Mutating a nanobody against a Bosea DUF6894 protein

The target is a DUF6894 family protein from an unclassified Bosea, or possibly one domain of it.

Target sequence: MARFFIDSSDGETPFLDEEGLDLPDPEAARRAALAGLPDMAADRIPNGDRREFVVRVRDHDGRSLYCATMVLTGGWCTDGQDPAEHVFSPRPR

Starting nanobody, numbered sequentially along the chain like the target: EVQLVESGGGVVQPGGSLRLSCVASRITYSLIIAAWYRQTPGNQRDWLATILFDGITSYADSVKGRFTVSRDNAKNTVYLQMNSLRPEDTALYYCRDKLFNYWGQGTLVTVSS

Backbone model:
């Protein structure tokens, strides 16, 4: 068991974990932080075309051990530009 | 917006048992890091137990062996089973999401003869 601190941000109001929690290893902390990202997105995604969701794991010395960022980027396609074309185009032979 | 709702508090005799429940107001919301706290008048909230989404648990020394935290992910519910209750366990019990810092309103537990 070691103490870890898990911070989160939905792009507006960050939460800094000052209490921490005891976990068996850093991977347990990483898994918990990552598992929270879908819930943040579910709360916020209807608003806007750009949003950044961040989770961060720190140790008891304040050192960042793991960070993950999930980014929404959206936009109307204009004037023959389609930013998604590289994903949906048929591939050359 | 997510709200946490505790239930199951009440009056019990010393040596008795109670099971507290905590549910989130939105059915699709996961309680990734759920924790239980208690508070007596004039004091800060004391941490009691934590349970992660994958079942990892931890306990304060003051409640080890008497309290058990558990979860039912199908019901999106976290529980605190309290056994061998003592008068000093009388408090307002809170559920908290430690990842996003949401708190419930609390449920009162009174242990008295």
């Amino acid at each position: 068991m070691a103490r870890f601190f898990i911070d989160s941000s939905d792009g507006e109001t960050p939460f800094l974990d000052e209490e921490g929690l005891d976990l068996p290893d850093p991977e347990a902390a990483r898994r918990a932080a990552l598992a929270g990202l879908p819930d943040m997105a579910a709360d916020r995604i209807p608003n806007g075309d750009r949003r950044e969701f961040v989770v961060r794991v720190r140790d008891h010395d304040g050192r960042s051990l793991y960070c993950a960022t999930m980014v929404l980027t959206g936009g109307w396609c204009t004037d023959g530009q389609d930013p998604a074309e590289h994903v949906f185009s048929p591939r050359p032979r | 917006e997510v709200q946490l709702v505790e239930s199951g508090g009440g009056v019990v005799q010393p040596g008795g048992s109670l099971r507290l429940s905590c549910v989130a107001s939105r059915i699709t919301y996961s309680l990734i890091i759920a924790a239980w706290y208690r508070q007596t008048p004039g004091n800060q909230r004391d941490w009691l137990a934590t349970i992660l989404f994958d079942g990892i648990t931890s306990y304060a020394d003051s409640v080890k062996g008497r309290f058990t935290v558990s979860r039912d992910n199908a019901k999106n519910t976290v529980y605190l089973q309290m056994n061998s209750l003592r008068p000093e366990d009388t408090a307002l019990y809170y559920c908290r999401d430690k990842l996003f810092n949401y708190w419930g309103q609390g449920t009162l537990v009174t242990v008295s003869s």

All structures and outcomes here are computed predictions, with none measured by experiment.

1. The binder's Leu99, in CDR3, rests against target Ile6 and hydrogen-bonds through its backbone to target Ser8. Give me a call on Leu99 to Met: keep, cut, or indifferent? Cut; predicted binding worsens, and the starting design remains the reference. Methionine reaches target Ile6, Ala33 and Gly36, but the backbone bond disappears and binder Phe100 leaves Ser8. The longer side chain may nudge the loop off the target's strand.

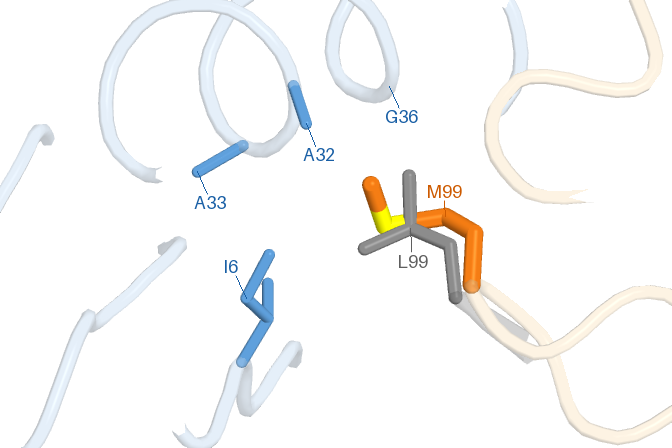
Leu99 to Met beside target Ile6, Ala33 and Gly36, with the old side chain gray, the new one orange and target residues blue. The close-ups each come from a single predicted structure, whose polar contacts are dashed; the discussion ignores those that don't recur across predictions.

2. What happens when the binder carries Ile32 to Tyr, Arg96 to Met and Asn101 to Leu? Ile32, in CDR1, lies on the target's helical Ala32 and Ala35, while in CDR3 Arg96 pairs with target Glu19 and Asn101 touches target Phe15. Predicted binding deteriorates sharply, and no reliable complex emerges. Crowding the helix or removing the salt bridge could each be responsible.

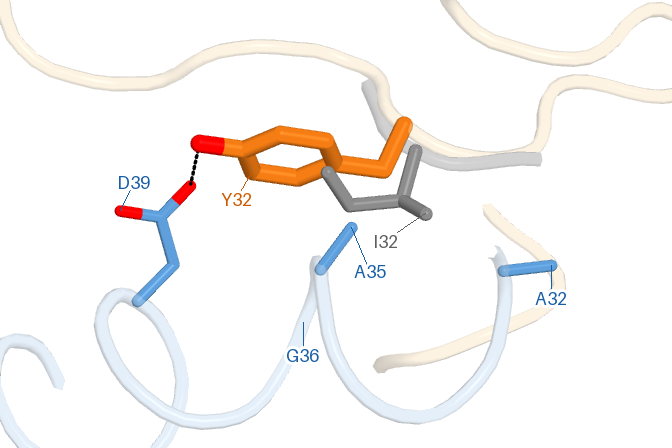
Ile32 to Tyr near target Ala32, Ala35, Gly36 and Asp39.

3. Binder Ile32 and Ile33 both touch target Ala32, with Ile32 also on Ala35 and Ile33 on Leu21. Binder Lys98, in CDR3, forms a salt bridge to target Glu19 and a hydrogen bond to the Gly20 backbone. Do Ile32 to Leu, Ile33 to Pro and Lys98 to Arg together represent an improvement? No, a large predicted regression, with no trustworthy placement of the nanobody. Proline might distort CDR1, but its effect cannot be separated from the others.

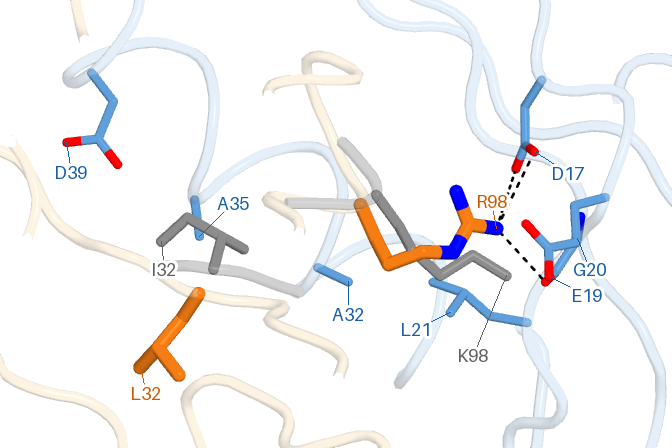
Lys98 to Arg and Ile32 to Leu near target Glu19, Gly20, Ala32 and Ala35.

4. Can I order Tyr29 to Asn, Lys98 to Glu and Asn101 to Val without worrying about losing binding? The original residues meet target Asp39, Glu19 and Phe15, respectively. No, predicted binding drops. Val101 keeps its partner, but Asn29 only grazes Asp39, and Glu98 puts a negative charge beside Glu19. The binder's framework Tyr37 also loses Glu19, so repulsion at this acidic loop is a plausible contributor.

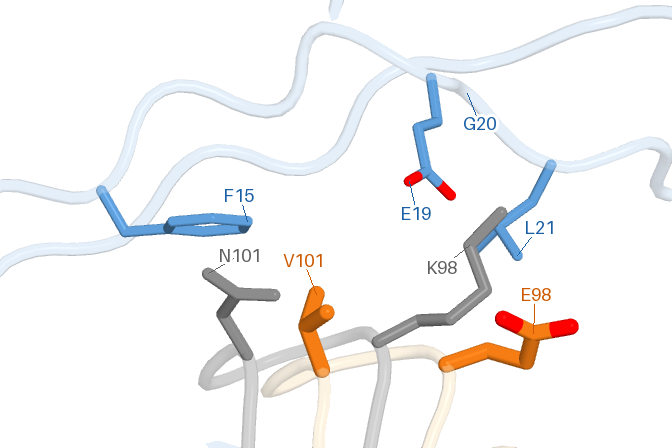
Lys98 to Glu and Asn101 to Val near target Phe15, Glu19, Gly20 and Leu21.

5. In the binder's CDR1, Arg26 pairs with target Asp43 and the Ser30 backbone bonds to Asp39, while Lys98 still holds target Glu19. How is binding affected by Arg26 to His, Ser30 to Arg and Lys98 to Ala? Very negatively, in the prediction, which cannot settle on a binding arrangement. Giving up positive charge opposite both Asp43 and Glu19 may remove too much of what orients the nanobody.

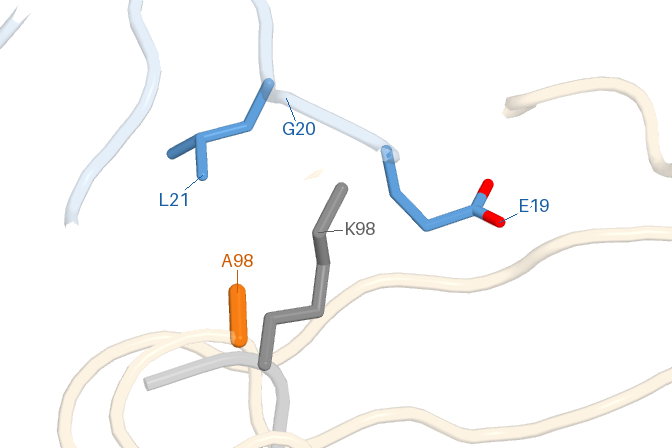
Lys98 to Ala near target Glu19, Gly20 and Leu21.

6. Binder Phe100, in CDR3, spreads over target Ser8, Gly36, Asp39 and Met40. What is the call on Phe100 to Leu: keep, cut, or indifferent? Indifferent; predicted binding is about flat, and the reference stays. Leucine retains only Met40, but binder Leu99 now covers Gly36 and binder Tyr102 hydrogen-bonds to Asp43. The ring seems dispensable when its neighbors can compensate.

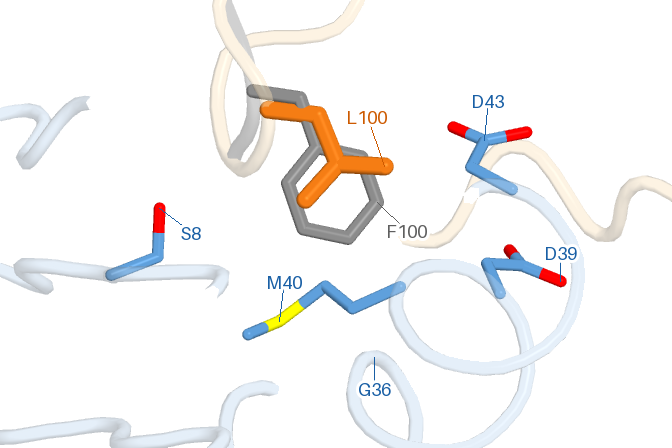
Phe100 to Leu near target Ser8, Gly36, Asp39 and Met40.

7. What happens to binding with Ile32 to Ser, at the binder position lying against target Ala32 and Ala35? Predicted binding improves, and this becomes the reference. Serine still touches Ala35 and adds a hydrogen bond to the backbone of target Ala32. Binder Leu99 gains target Gly36, though binder Ile33 lets go of Leu21. Alanines leave the helix backbone accessible, so a small hydroxyl-bearing side chain probably lets CDR1 sit closer and bond to it.

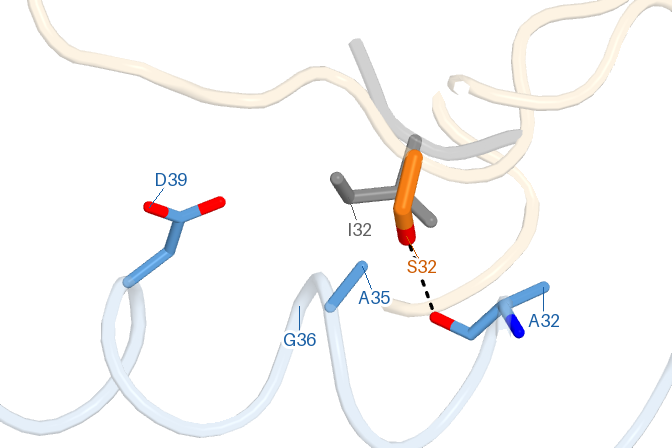
Ile32 to Ser near target Ala32, Ala35, Gly36 and Asp39.

8. Binder Ser32 now bonds to the helix, Asp54 in CDR2 pairs with target Arg31, and Lys98 pairs with target Glu19. Is a variant with Ser32 to Val, Asp54 to Tyr and Lys98 to Arg an improvement? No, the prediction is much worse. Valine cannot make serine's hydrogen bond, tyrosine touches Arg31 without a complementary charge, and arginine switches to target Asp17. Binder Phe53 also leaves target Arg31 and Ala32, suggesting a looser hold on the helix.

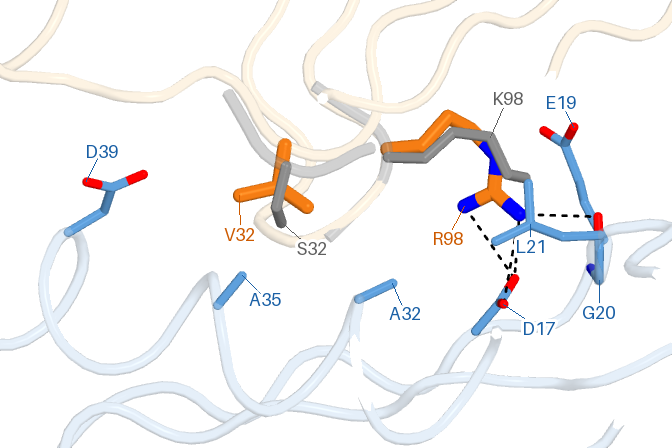
Lys98 to Arg and Ser32 to Val near target Asp17, Glu19, Ala32 and Ala35.

9. Is it safe to order Tyr29 to Arg, Ser30 to Thr and Leu99 to Tyr? Binder Tyr29 and Ser30 engage target Asp39, Ser30 also bonds to the Ala35 backbone, and Leu99 meets Ile6, Ser8 and Gly36. No, binding is expected to fall. Arg29 gains salt bridges to Asp39 and Asp43, but Thr30 loses Ala35, and Tyr99 abandons the target's strand for its helix. The new charge pairs apparently cannot offset these losses.

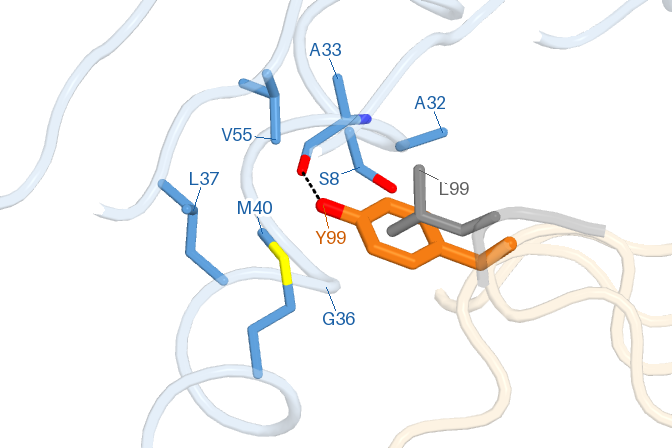
Leu99 to Tyr near target Ser8, Ala33, Gly36 and Met40.

10. Binder Arg26 touches target Ala42 and pairs with Asp43, Ser32 bonds to target Ala32, and Phe100 spans Ser8, Gly36, Asp39 and Met40. How do Arg26 to Trp, Ser32 to Gly and Phe100 to Tyr affect binding? Negatively, by a wide predicted margin. Tryptophan keeps contact without the salt bridge, glycine hardly meets the helix, and tyrosine shifts toward target Asp43 and Arg44. Smallness alone may not suffice at binder position 32, though the other mutations cloud that reading.

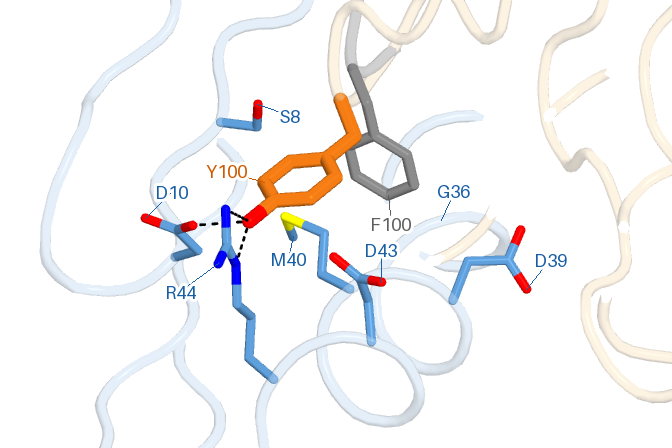
Phe100 to Tyr near target Asp39, Met40, Asp43 and Arg44.

11. Keep, cut, or indifferent on Leu52 to Ser, Leu99 to Glu and Tyr102 to Asn? Binder Leu52, in CDR2, covers target Leu23 and Ala32, Leu99 sits on Ile6 and Gly36, and Tyr102 merely brushes Asp43 and Arg44. Cut; predicted binding is far worse, and no dependable complex forms in the model. Polar replacements for the leucines probably suit these nonpolar patches poorly, especially if the glutamate must be buried.

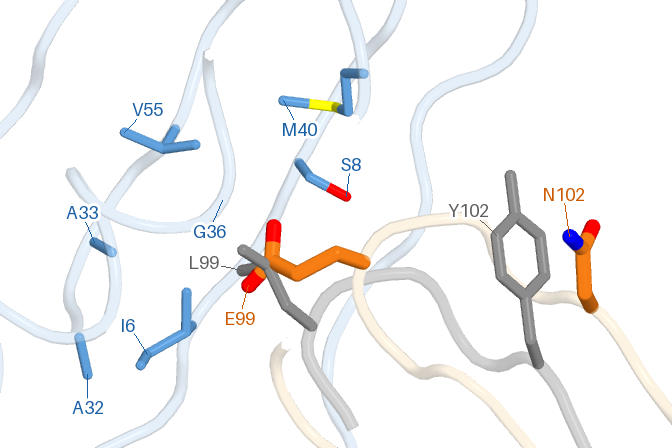
Leu99 to Glu and Tyr102 to Asn, shown with target Ile6, Ser8, Gly36 and Met40.

12. Binder Ile33 touches target Ile6 and Ala32, Leu52 touches Leu23 and Ala32, and Leu99 reaches Ile6, Ser8 and Gly36. What happens with Ile33 to Met, Leu52 to Ile and Leu99 to Val? Predicted binding deteriorates greatly. Met33 and Ile52 keep their partners, but Val99 exchanges Ile6 for Met40. Binder Ser32 loses its hydrogen bond, and binder Phe53 leaves target Ala32. Shape evidently matters here even among hydrophobic side chains.

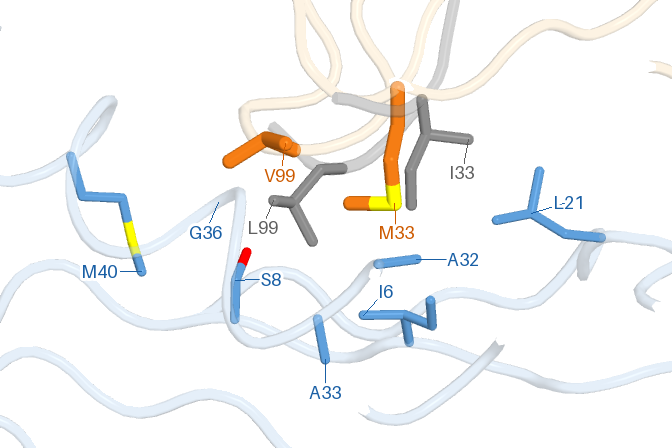
Leu99 to Val and Ile33 to Met near target Ile6, Ala32, Gly36 and Met40.

13. Do Ser30 to Tyr, Phe53 to Tyr and Leu99 to Ile make a better binder? Ser30 bonds to target Ala35 and Asp39, Phe53 in CDR2 lies across target Arg31, Ala32 and Ala35, and Leu99 bridges strand and helix. No, a large predicted regression. Tyr30 loses the Ala35 bond, Tyr53 finds no stable partner, and Ile99 keeps Ile6 and Ser8 but leaves Gly36. Each mutation gives up helix contact, so the damage may be shared.

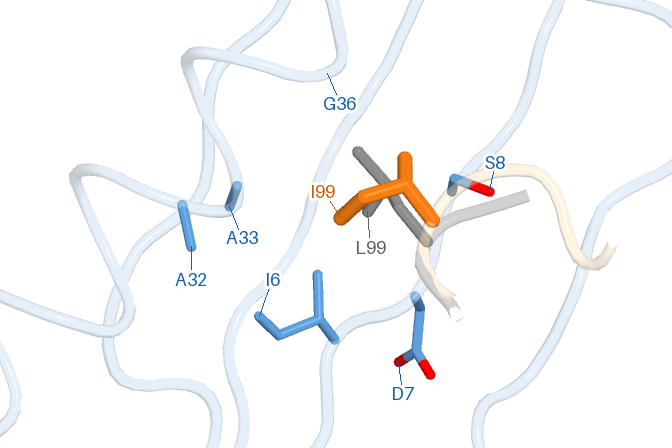
Leu99 to Ile near target Ile6, Ser8 and Gly36.

14. Binder Ser32 bonds to target Ala32, Ile56 in CDR2 touches Pro24, and Arg96 pairs with Glu19. Can I order Ser32 to Thr, Ile56 to Leu and Arg96 to Lys without worry? No, predicted binding drops steeply. Leu56 and Lys96 preserve their contacts, whereas Thr32 rests on target Ala35 and Gly36 without the hydrogen bond. Its extra methyl group may misdirect the hydroxyl, though this step does not isolate it.

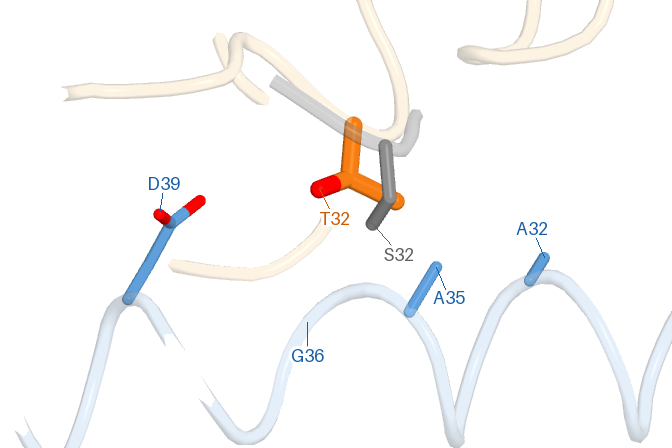
Ser32 to Thr near target Ala32, Ala35 and Gly36.

15. How is binding affected by Thr28 to Gly, Leu31 to Tyr and Phe100 to Leu? Binder Thr28 and Leu31, in CDR1, only skim target Asp39, while Phe100 covers Ser8, Gly36, Asp39 and Met40. Positively, in the prediction, making this the new reference. Gly28 stays peripheral, the Tyr31 backbone bonds to Asp39, and Leu100 touches Asp39 and Met40. Binder Lys98 adds a salt bridge to target Asp17, although binder Asp97 comes unfavorably near Asp39. The loops may settle better together, but no single mutation can take the credit.

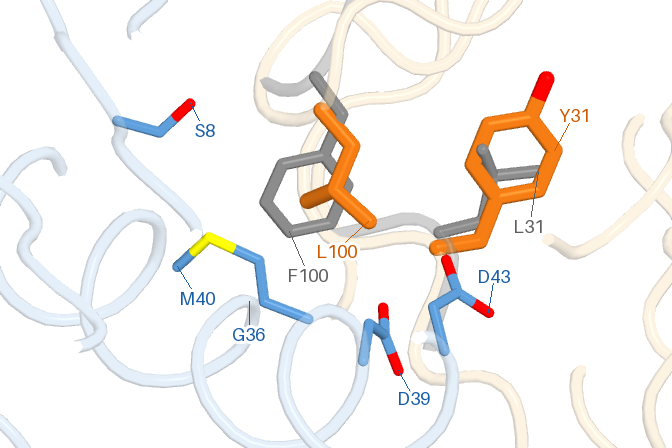
Phe100 to Leu and Leu31 to Tyr near target Gly36, Asp39 and Met40.

16. Binder Tyr31 bonds to target Asp39, Ser32 bonds to target Ala32, and Lys98 pairs with Asp17 and Glu19. Give me a call on Tyr31 to Phe, Ser32 to Ile and Lys98 to Arg: keep, cut, or indifferent? Cut; predicted binding worsens greatly. Phe31 retains the backbone bond, but Ile32 loses serine's bond and Arg98 loses Glu19. Binder Ser30, Leu52 and Asp54 also give up helix contacts, suggesting a disturbance that spreads into CDR2.

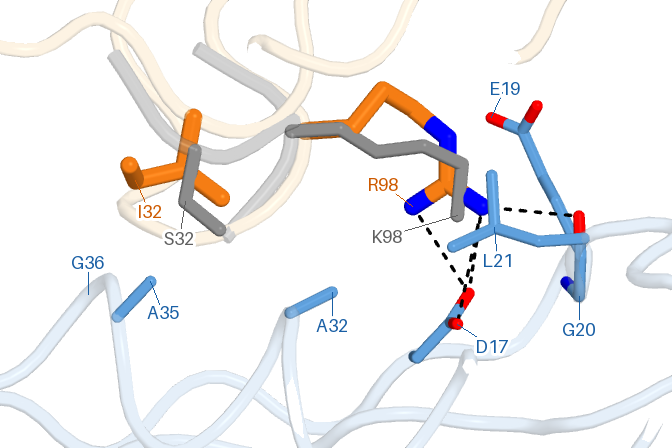
Lys98 to Arg and Ser32 to Ile near target Asp17, Glu19, Ala32 and Ala35.

17. What happens when the binder carries Ser30 to Arg, Ser32 to Glu and Lys98 to Arg? The serines bond to the target backbone at Ala35 and Ala32, respectively, and the lysine holds Asp17 and Glu19. Predicted binding deteriorates. Arg98 preserves those salt bridges, but Arg30 and Glu32 lie against the alanines without bonding to them. Binder Leu52 and Phe53 lose target Ala32, consistent with longer side chains holding the helix away.

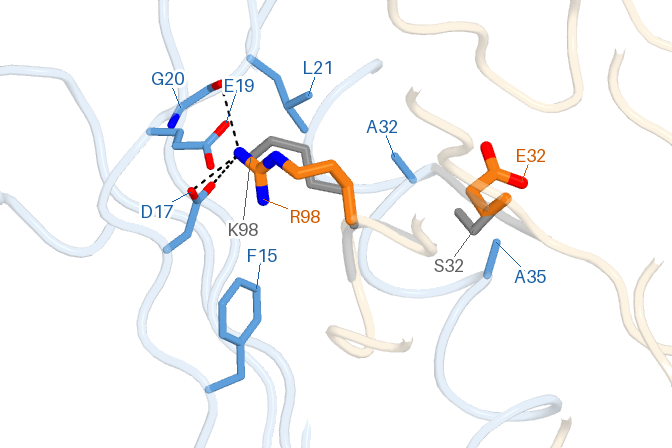
Lys98 to Arg and Ser32 to Glu near target Asp17, Glu19, Ala32 and Ala35.

18. Binder Ser32 bonds to the backbone of target Ala32 and touches Ala35. Does Ser32 to Ile alone, restoring the starting residue, represent an improvement? No, a large predicted regression. Isoleucine touches the same alanines without the bond. Binder Ser30 loses its bond to target Ala35, Leu52 leaves target Ala32, and Asp54 loses its salt bridge to target Arg31. These losses match step 16, so this mutation could suffice to explain that result. Serine appears to let both CDR1 and CDR2 seat on the helix.

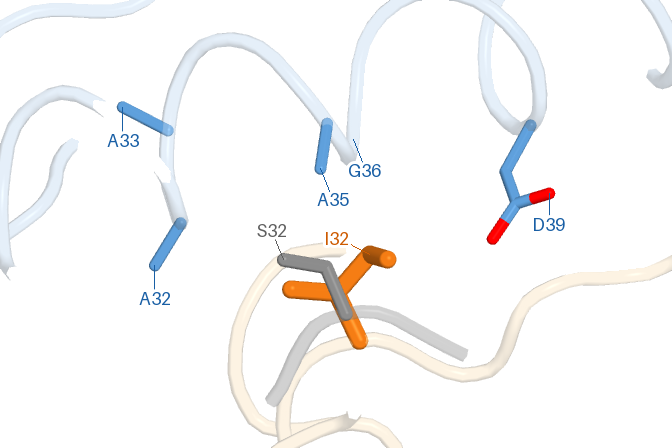
Ser32 to Ile near target Ala32, Ala35, Gly36 and Asp39.

19. Can I order Tyr31 to Asn, Asp54 to Thr and Leu100 to Val without losing binding? Binder Tyr31 bonds to target Asp39, Asp54 pairs with target Arg31, and Leu100 touches Asp39 and Met40. No, binding is predicted to drop. Asn31 keeps the backbone bond, but Thr54 scarcely reaches Arg31 and Val100 retains only Met40. The missing charge pair and the reduced packing could both contribute.

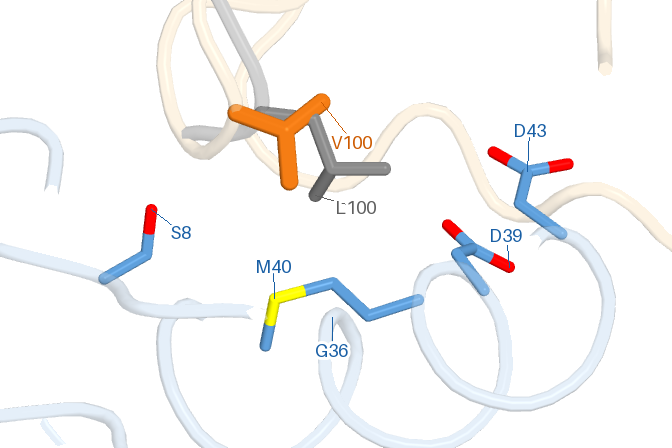
Leu100 to Val near target Gly36, Asp39 and Met40.

The best design overall is the reference from step 15, carrying Thr28 to Gly, Leu31 to Tyr, Ile32 to Ser and Phe100 to Leu. Its modelled interface is confident, and its predicted binding is far better than that of the starting design.

Final sequence: EVQLVESGGGVVQPGGSLRLSCVASRIGYSYSIAAWYRQTPGNQRDWLATILFDGITSYADSVKGRFTVSRDNAKNTVYLQMNSLRPEDTALYYCRDKLLNYWGQGTLVTVSS

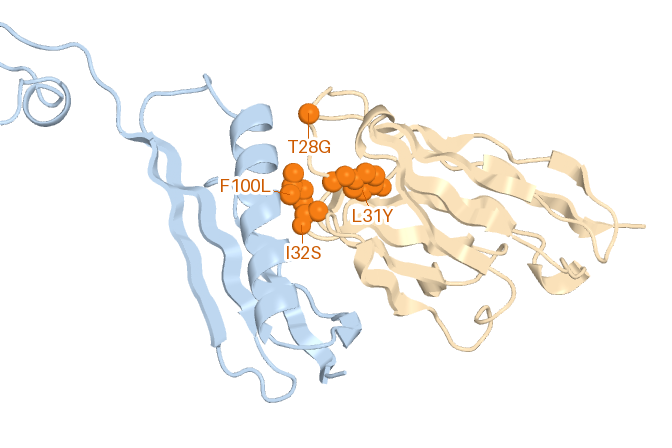
The final complex, with the target pale blue, the binder pale orange and the side chains that differ from the start as orange spheres.

What does this target want from a binder? Above all, the predictions favor a close fit to its alanine-rich helix. Serine at binder position 32 has the clearest support: it is small and can bond to the helix backbone. Beside it, binder Ser30 bonds to target Ala35, and the CDR1 backbone engages Asp39.

Around these bonds, the predictions favor hydrophobic side chains of the right shape: binder Ile33, Leu52 and Phe53 around target Ala32, and Leu99 between target Ile6 and Gly36. Binder position 100 accepts leucine or phenylalanine against Met40. At the edges, the favored designs match charges, with binder Lys98 facing target Asp17 and Glu19, Arg26 facing Asp43, and Asp54 facing Arg31, although these pairs are altered only alongside other mutations.

The predictions argue against bulk or branching at binder position 32, replacing Leu99, placing an acid beside target Glu19, and trading hydrogen bonds to the helix backbone for mere contact.